Q: A tryptophan on a helix marks this site on the target, a bacterial dinitrogenase iron-molybdenum cofactor biosynthesis domain-containing protein.

The target sequence is: MLNMSNVRLAIPSVRPGGLSAECSGHFGRCDCFTIVEINDGKRVKDTVIDNPPHYEGGCLRPVNLLSEHQVNALVVQGIGAWPLSGFRQAGIEVYQANEPTVQKVVDAFCAGKISPIDDRQVCQHH

The starting minibinder is: HKKKHKKKHKKKHKKKHKERKKDMKKFYKFSQDEEASADELDKFKKDLAKKYGPKTAKRLFALGMKMAMQGFKSEDEMEERLLKVLQ

Structure prediction before any mutation:
């Protein structure tokens, strides 16, 4: 169960990352992650971690990367069922938003306007 | 006398290994897919449980998930490690 009073939020970002950076639509192959610390609904700190290419790594490689940085929340534009289960298994709650910049995602998250992704928001085929 | 049974056994083993390799290759496909649907994944899980049994399918998915999170050197490495679950 995620404690929302102390959140380390990850946002897939375009290089160089940071609050002014463009959000990436790719959580697995993005340039970097902007990590935002939120305490009692207010941003207190931000930093950037690289998402460097590895050999034939899979789209779930960020699960371990983000866990190693004590991330407990991730905001994506879209995600499939297998990666979603991987993040949840690692204790990372996944949210969905389509904001253009990291700052706008953080603002919306802190305002309570972004909800955890549910099963109906995962990509589906008929 | 020709050893017909020996030829049949070799062909059967080669066909079985090729089929298993195809199944494990699908794990690689899913590991690369950021947006694979719940329906696609569920169908794959059910197919593996039918072929190998529910306990073995669960072990395959646990290992496949672990490898996808840790990374791997190549598609062949992933396939080889998954094939060992079936031994």
């Amino acid at each position: 169960m995620l404690n929302m009073s102390n959140v380390r939020l990850a946002i897939p970002s375009v290089r160089p990352g940071g609050l002014s950076a463009e959000c990436s639509g790719h959580f697995g192959r993005c340039d970097c992650f902007t990590i935002v610390e939120i305490n009692d609904g207010k941003r207190v700190k931000d930093t950037v971690i690289d998402n460097p290419p590895h050999y034939e790594g899979g789209c779930l490689r960020p699960v371990n990367l983000l866990s190693e940085h004590q991330v407990n929340a991730l905001v994506v534009q879209g995600i499939g069922a297998w990666p979603l289960s991987g993040f949840r298994q690692a204790g990372i709650e996944v949210y969905q938003a389509n904001e253009p910049t990291v700052q706008k995602v953080v603002d919306a998250f802190c305002a309570g306007k972004i909800s955890p992704i549910d099963d109906r928001q995962v990509c589906q085929h008929h | 006398h020709k050893k017909k049974h020996k030829k049949k056994h070799k062909k059967k083993h080669k066909k079985k290994h090729k089929e298993r390799k195809k199944d494990m290759k699908k794990f690689y496909k899913f590991s690369q897919d950021e947006e694979a649907s719940a329906d696609e994944l569920d169908k794959f899980k059910k197919d593996l449980a039918k072929k190998y049994g529910p306990k073995t399918a669960k072990r395959l998915f646990a290992l496949g998930m672990k490898m996808a999170m840790q990374g791997f050197k190549s598609e062949d490495e992933m396939e080889e490690r998954l094939l060992k679950v079936l031994q």

What kind of evidence is there?

A: The complexes are modelled and the binding outcomes predicted from them, so nothing is measured. Each round compares replacements in the binder with the baseline, the best design so far.

Q: True or false: E34→S with F72→N would cost the binder some predicted binding.

A: True, predicted binding drops. Both sit in loops. E34 lies against target H26, F27, G28 and C59 and hydrogen-bonds to the backbone from F27 to R29; serine keeps only F27 and a backbone bond to G80. Asparagine loses F72's hold on target E56 and G57. Either could be responsible.

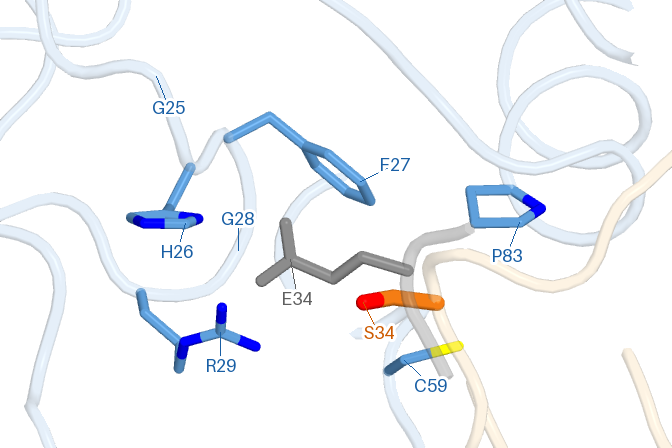
E34→S near target F27, G28 and R29, with the old side chain gray, the new one orange and target residues blue. Each close-up shows one of several predicted models, with close polar atoms joined by dashes; the discussion ignores those that don't recur across predictions.

Q: What's the predicted effect of G64→A?

A: Positive. Glycine in helix 3 only grazes the target's tryptophan, W82, while alanine's methyl rests against it. Alanine also favors helices, which may help. It joins the baseline.

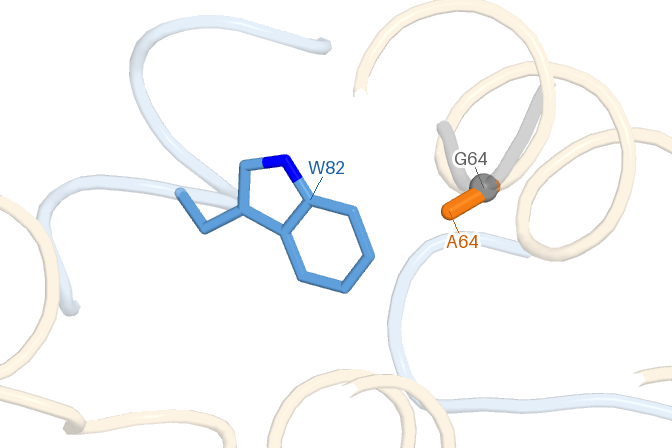
G64→A beside target W82.

Q: Would F61→L with G71→E be worth keeping?

A: No, predicted binding declines. Leucine in helix 3 meets target W82 more closely than phenylalanine does, and the loop glutamate forms a salt bridge with target R61, which glycine hardly reaches. Binder F30 slips off W82, but the contacts don't clearly explain the decline.

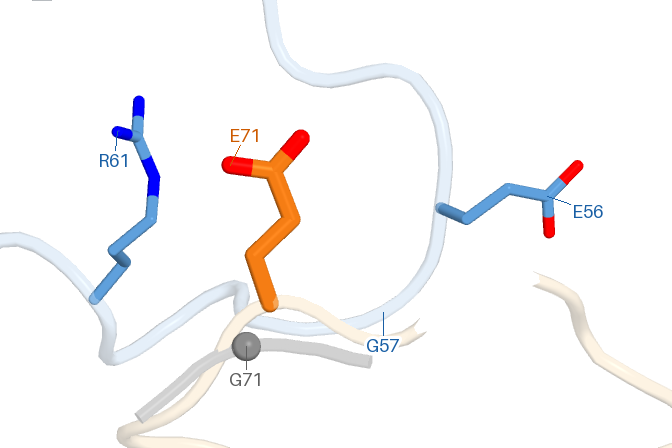
G71→E near target E56, G57 and R61.

Q: True or false: F61→M alone would cost predicted binding.

A: False; it stays about the same. Flexible methionine settles against target W82, which phenylalanine only brushes, but that contact apparently adds little. The baseline keeps F61.

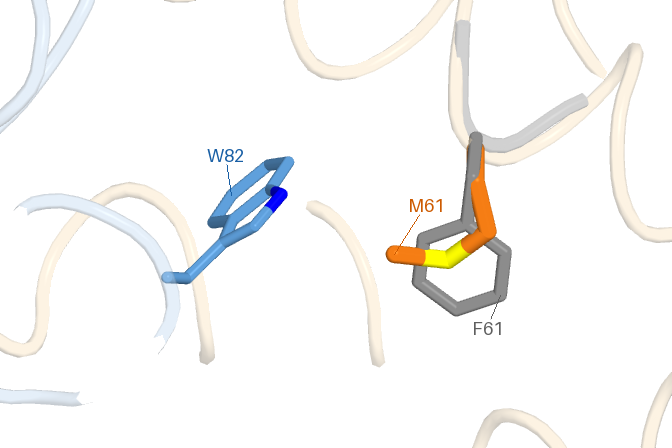
F61→M beside target W82.

Q: What do the predictions make of Q32→S with Q70→I?

A: Negative. Position 32 in helix 1 skims target G57 and C59 before and after, as position 70 in helix 3 does target R61 and N64. Elsewhere, binder A36 loses its backbone bond to target A81, and contacts with target Q124 and G86 disappear. The binder may shift, though neither replacement can be singled out.

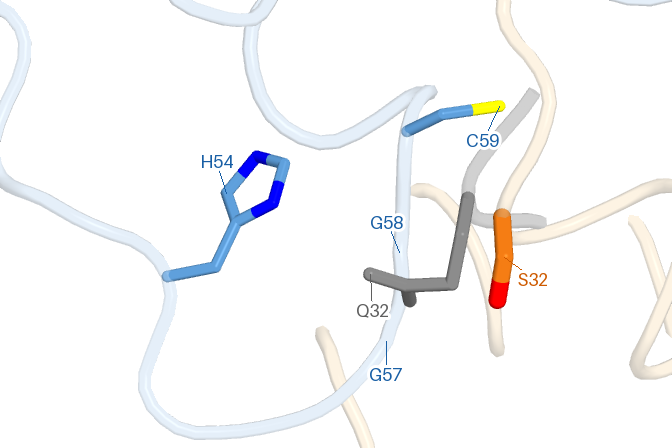
Q32→S near target G57, G58 and C59.

Q: If E34→Q were adopted, would it be worth keeping?

A: No, modelled binding weakens. Despite its similar size, glutamine loses the salt bridge to target R29, the bonds to that loop's backbone, and contact with H26, G28 and C59. Like serine, it retains just F27 and G80, probably too slender a grip.

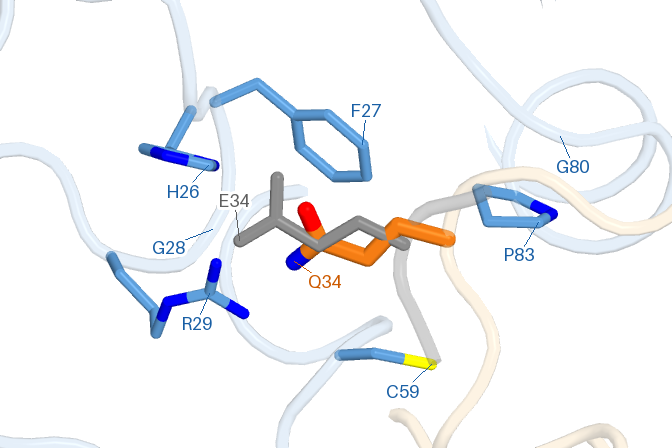
E34→Q near target F27, G28, R29 and C59.

Q: True or false: L41→E with A64→P would cost predicted binding.

A: True, and heavily. The model finds no reliable placement for the binder. L41, in helix 2, covers target A81 and W82, and A64 also meets W82. A charge on that nonpolar patch or a proline disrupting helix 3 could each be the cause.

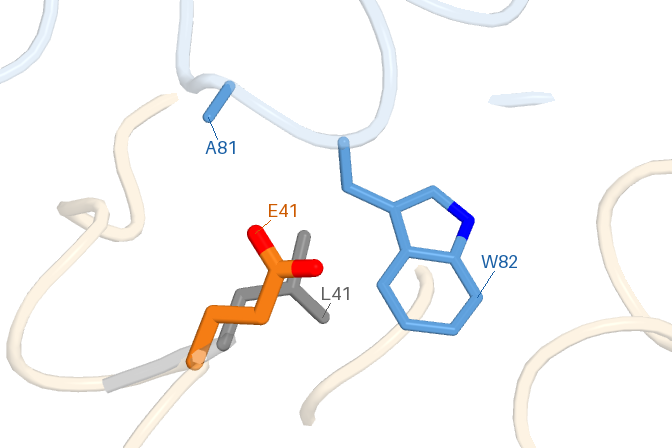
L41→E beside target A81 and W82.

Q: What's the expected effect of E34→S with M69→P?

A: Strongly negative, with no dependable model of the complex. Serine is too short for E34's bonds to the target loop. Proline may distort helix 3 and removes the methionine lying across target L60, V63 and G86. Their shares can't be separated.

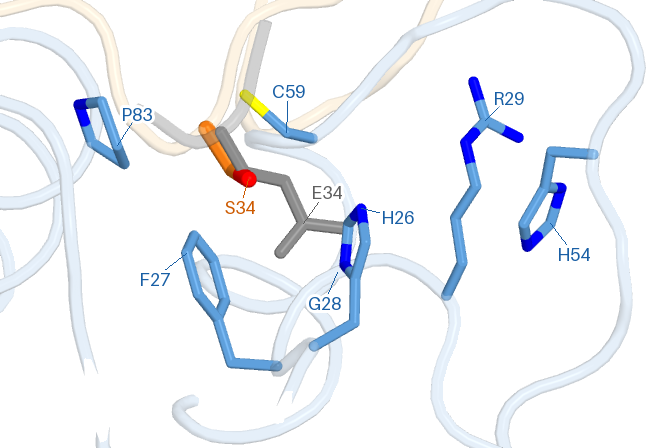
E34→S near target F27, G28, R29 and C59.

Q: Would E35→D be worth adopting?

A: Not especially; predicted binding barely changes. This loop glutamate rests on target C123, while the shorter aspartate only brushes I79, G80 and C123. That contact seems dispensable, and E35 stays.

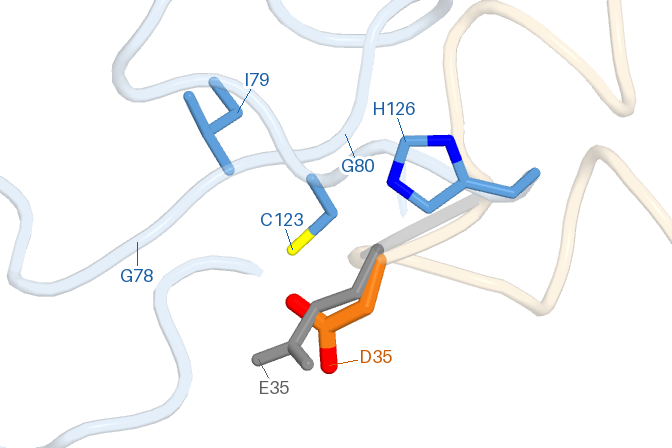
E35→D near target I79, G80 and C123.

Q: True or false: M69→Y would cost predicted binding.

A: True, by a wide margin. Tyrosine keeps target V63, N64 and G86 and adds a hydrogen bond to G86's backbone, but loses L60. Binder E35, S37 and M65 also shed contacts. A rigid ring probably fits poorly where methionine can bend.

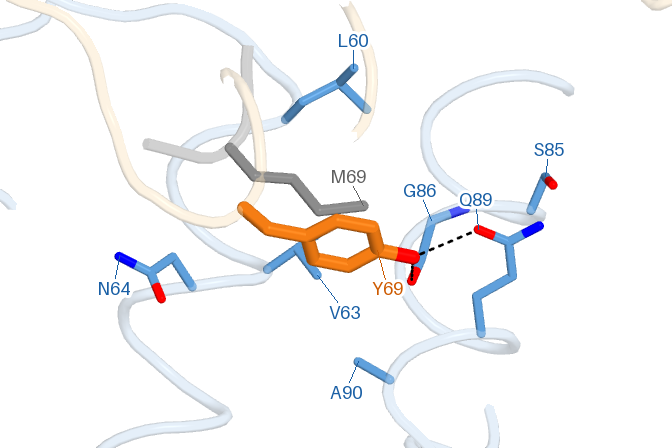
M69→Y among target L60, V63, N64 and G86.

Q: And the predicted effect of A68→Q?

A: Positive. Alanine in helix 3 touches target L60 and makes a backbone bond with R61. Glutamine keeps both, lies against C59, and adds hydrogen bonds to the backbone of G58, C59 and L60. A long amide seems well suited to this exposed backbone, although binder S31 trades its bond to C59 for one to W82. Q68 enters the baseline.

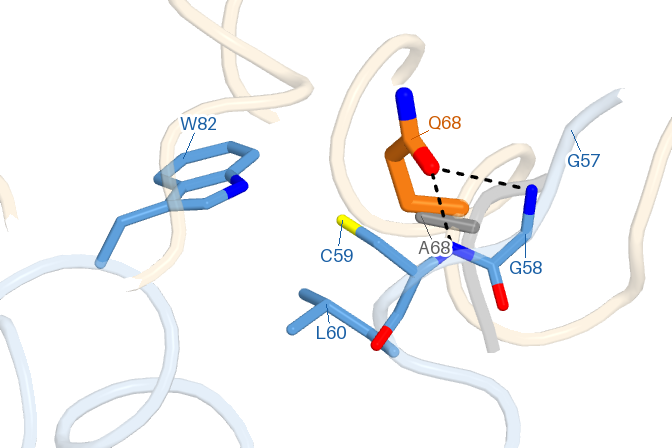
A68→Q near target G58, C59 and L60.

Q: Would Q32→N be worth keeping?

A: No, predicted binding falls sharply. Glutamine only skims target E56, G58 and C59, and the shorter asparagine only skims R29, so direct contacts explain little. The damage may be indirect: binder S31 loses its bond to target W82, and binder E34 and Q68 no longer rest on C59.

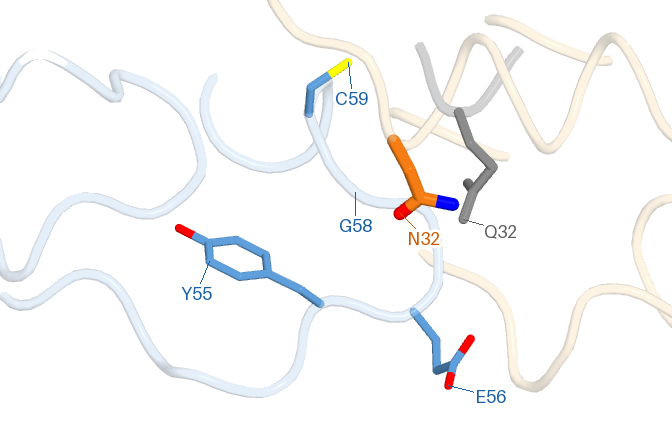
Q32→N near target E56, G58 and C59.

Q: True or false: F72→Y would cost predicted binding.

A: True, it declines. The ring still lies on target G57 and now reaches G58, while binder Q68 loses its bond to G58. The added hydroxyl may disturb the fit along this loop.

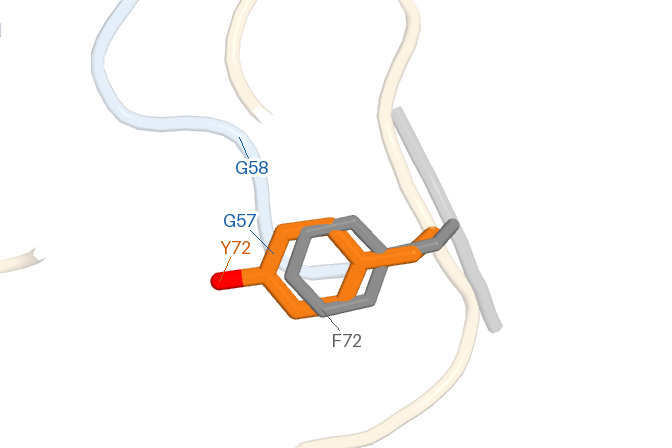
F72→Y beside target G57 and G58.

Q: What is M78→F predicted to do?

A: Neutral. Neither side chain at this helix 4 position makes lasting contact with the target, which fits the result. The baseline keeps M78.

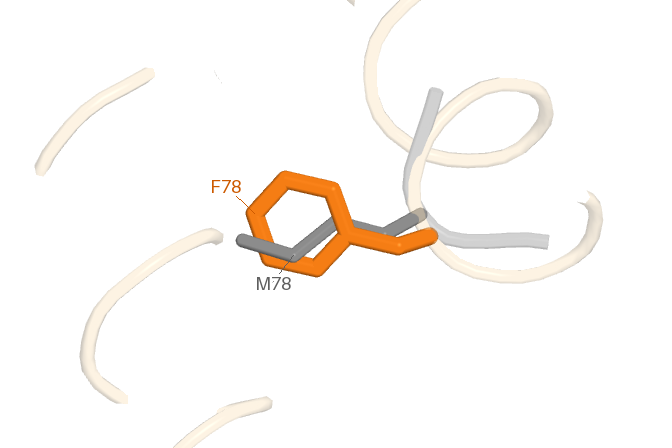
M78→F, with no target residue close enough to draw.

Q: If F72→S were adopted, would it be worth keeping?

A: No, computed binding drops steeply. Phenylalanine covers target G57, whereas serine merely grazes E56. Glycine leaves its backbone open to a flat ring, and serine is probably too small to substitute.

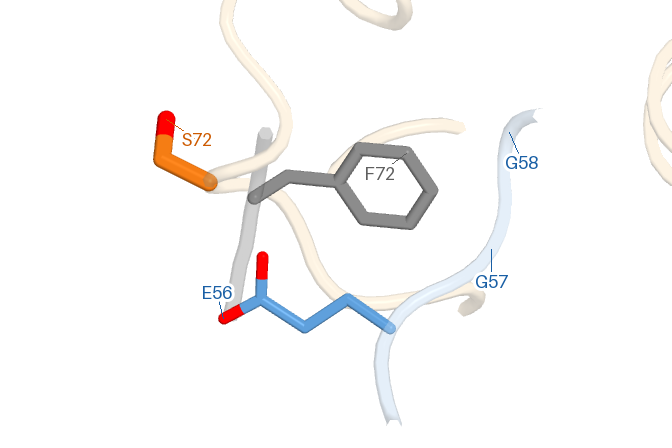
F72→S near target E56, G57 and G58.

Q: True or false: Q32→N with E34→R would cost predicted binding.

A: False; predicted binding improves, and both enter the baseline. N32 only brushes target G58 and C59. Arginine gives up glutamate's backbone bond to target G80, but keeps F27 and C59, adds G28 and P83, and hydrogen-bonds to C59's backbone. That reach apparently outweighs the like charge of nearby target R29. Binder F30 returns to target W82 as L41 leaves it. Since Q32→N alone fares badly on the same baseline, arginine probably drives the gain, though it is never tried alone.

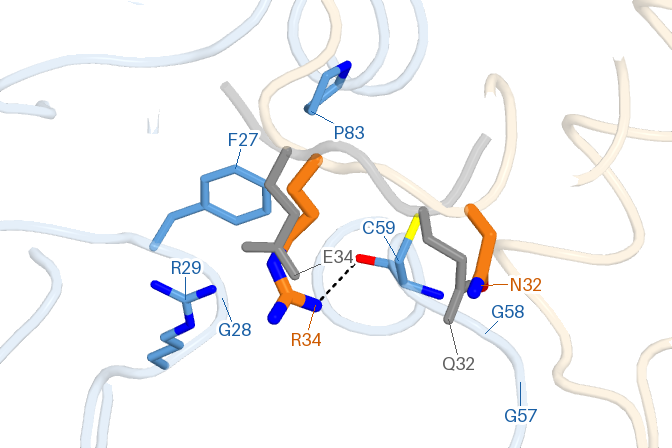
E34→R and Q32→N near target F27, G28, R29, C59 and P83.

Q: Which design comes out best overall?

A: The one carrying Q32→N, E34→R, G64→A and A68→Q. It is predicted to bind far better than the start, with a confidently modelled interface.

Its sequence is: HKKKHKKKHKKKHKKKHKERKKDMKKFYKFSNDREASADELDKFKKDLAKKYGPKTAKRLFALAMKMQMQGFKSEDEMEERLLKVLQ

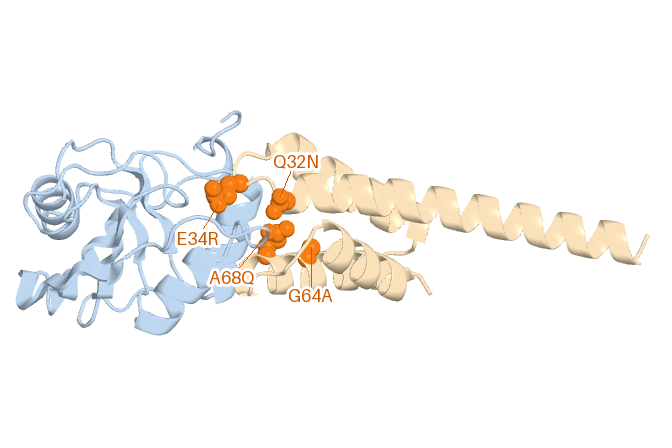
The final complex, with the target pale blue, the binder pale orange and side chains that differ from the start as orange spheres.

Q: What does this target want from a binder?

A: The predictions favor nonpolar cover around target W82, from binder F30, F61, A64 and M65, with L41 on neighboring A81 and S31 adding a backbone hydrogen bond. They favor long side chains that both lie against the target's loops and bond to their backbone: glutamine at binder 68 and, apparently, arginine at 34. Binder 69 suits flexible methionine over target L60 and V63, and 72 suits phenylalanine over target G57 and G58. The replacements tried at 35 and 78, and methionine at 61, make little difference.

The predictions disfavor glutamine at 34, tyrosine at 69 or 72, serine at 72, and shortening 32 on its own. Serine at 34, glutamate at 41 and proline in helix 3 are suspect too, though each appears only in a pair. An extra salt bridge or hydrogen bond does not guarantee better predicted binding.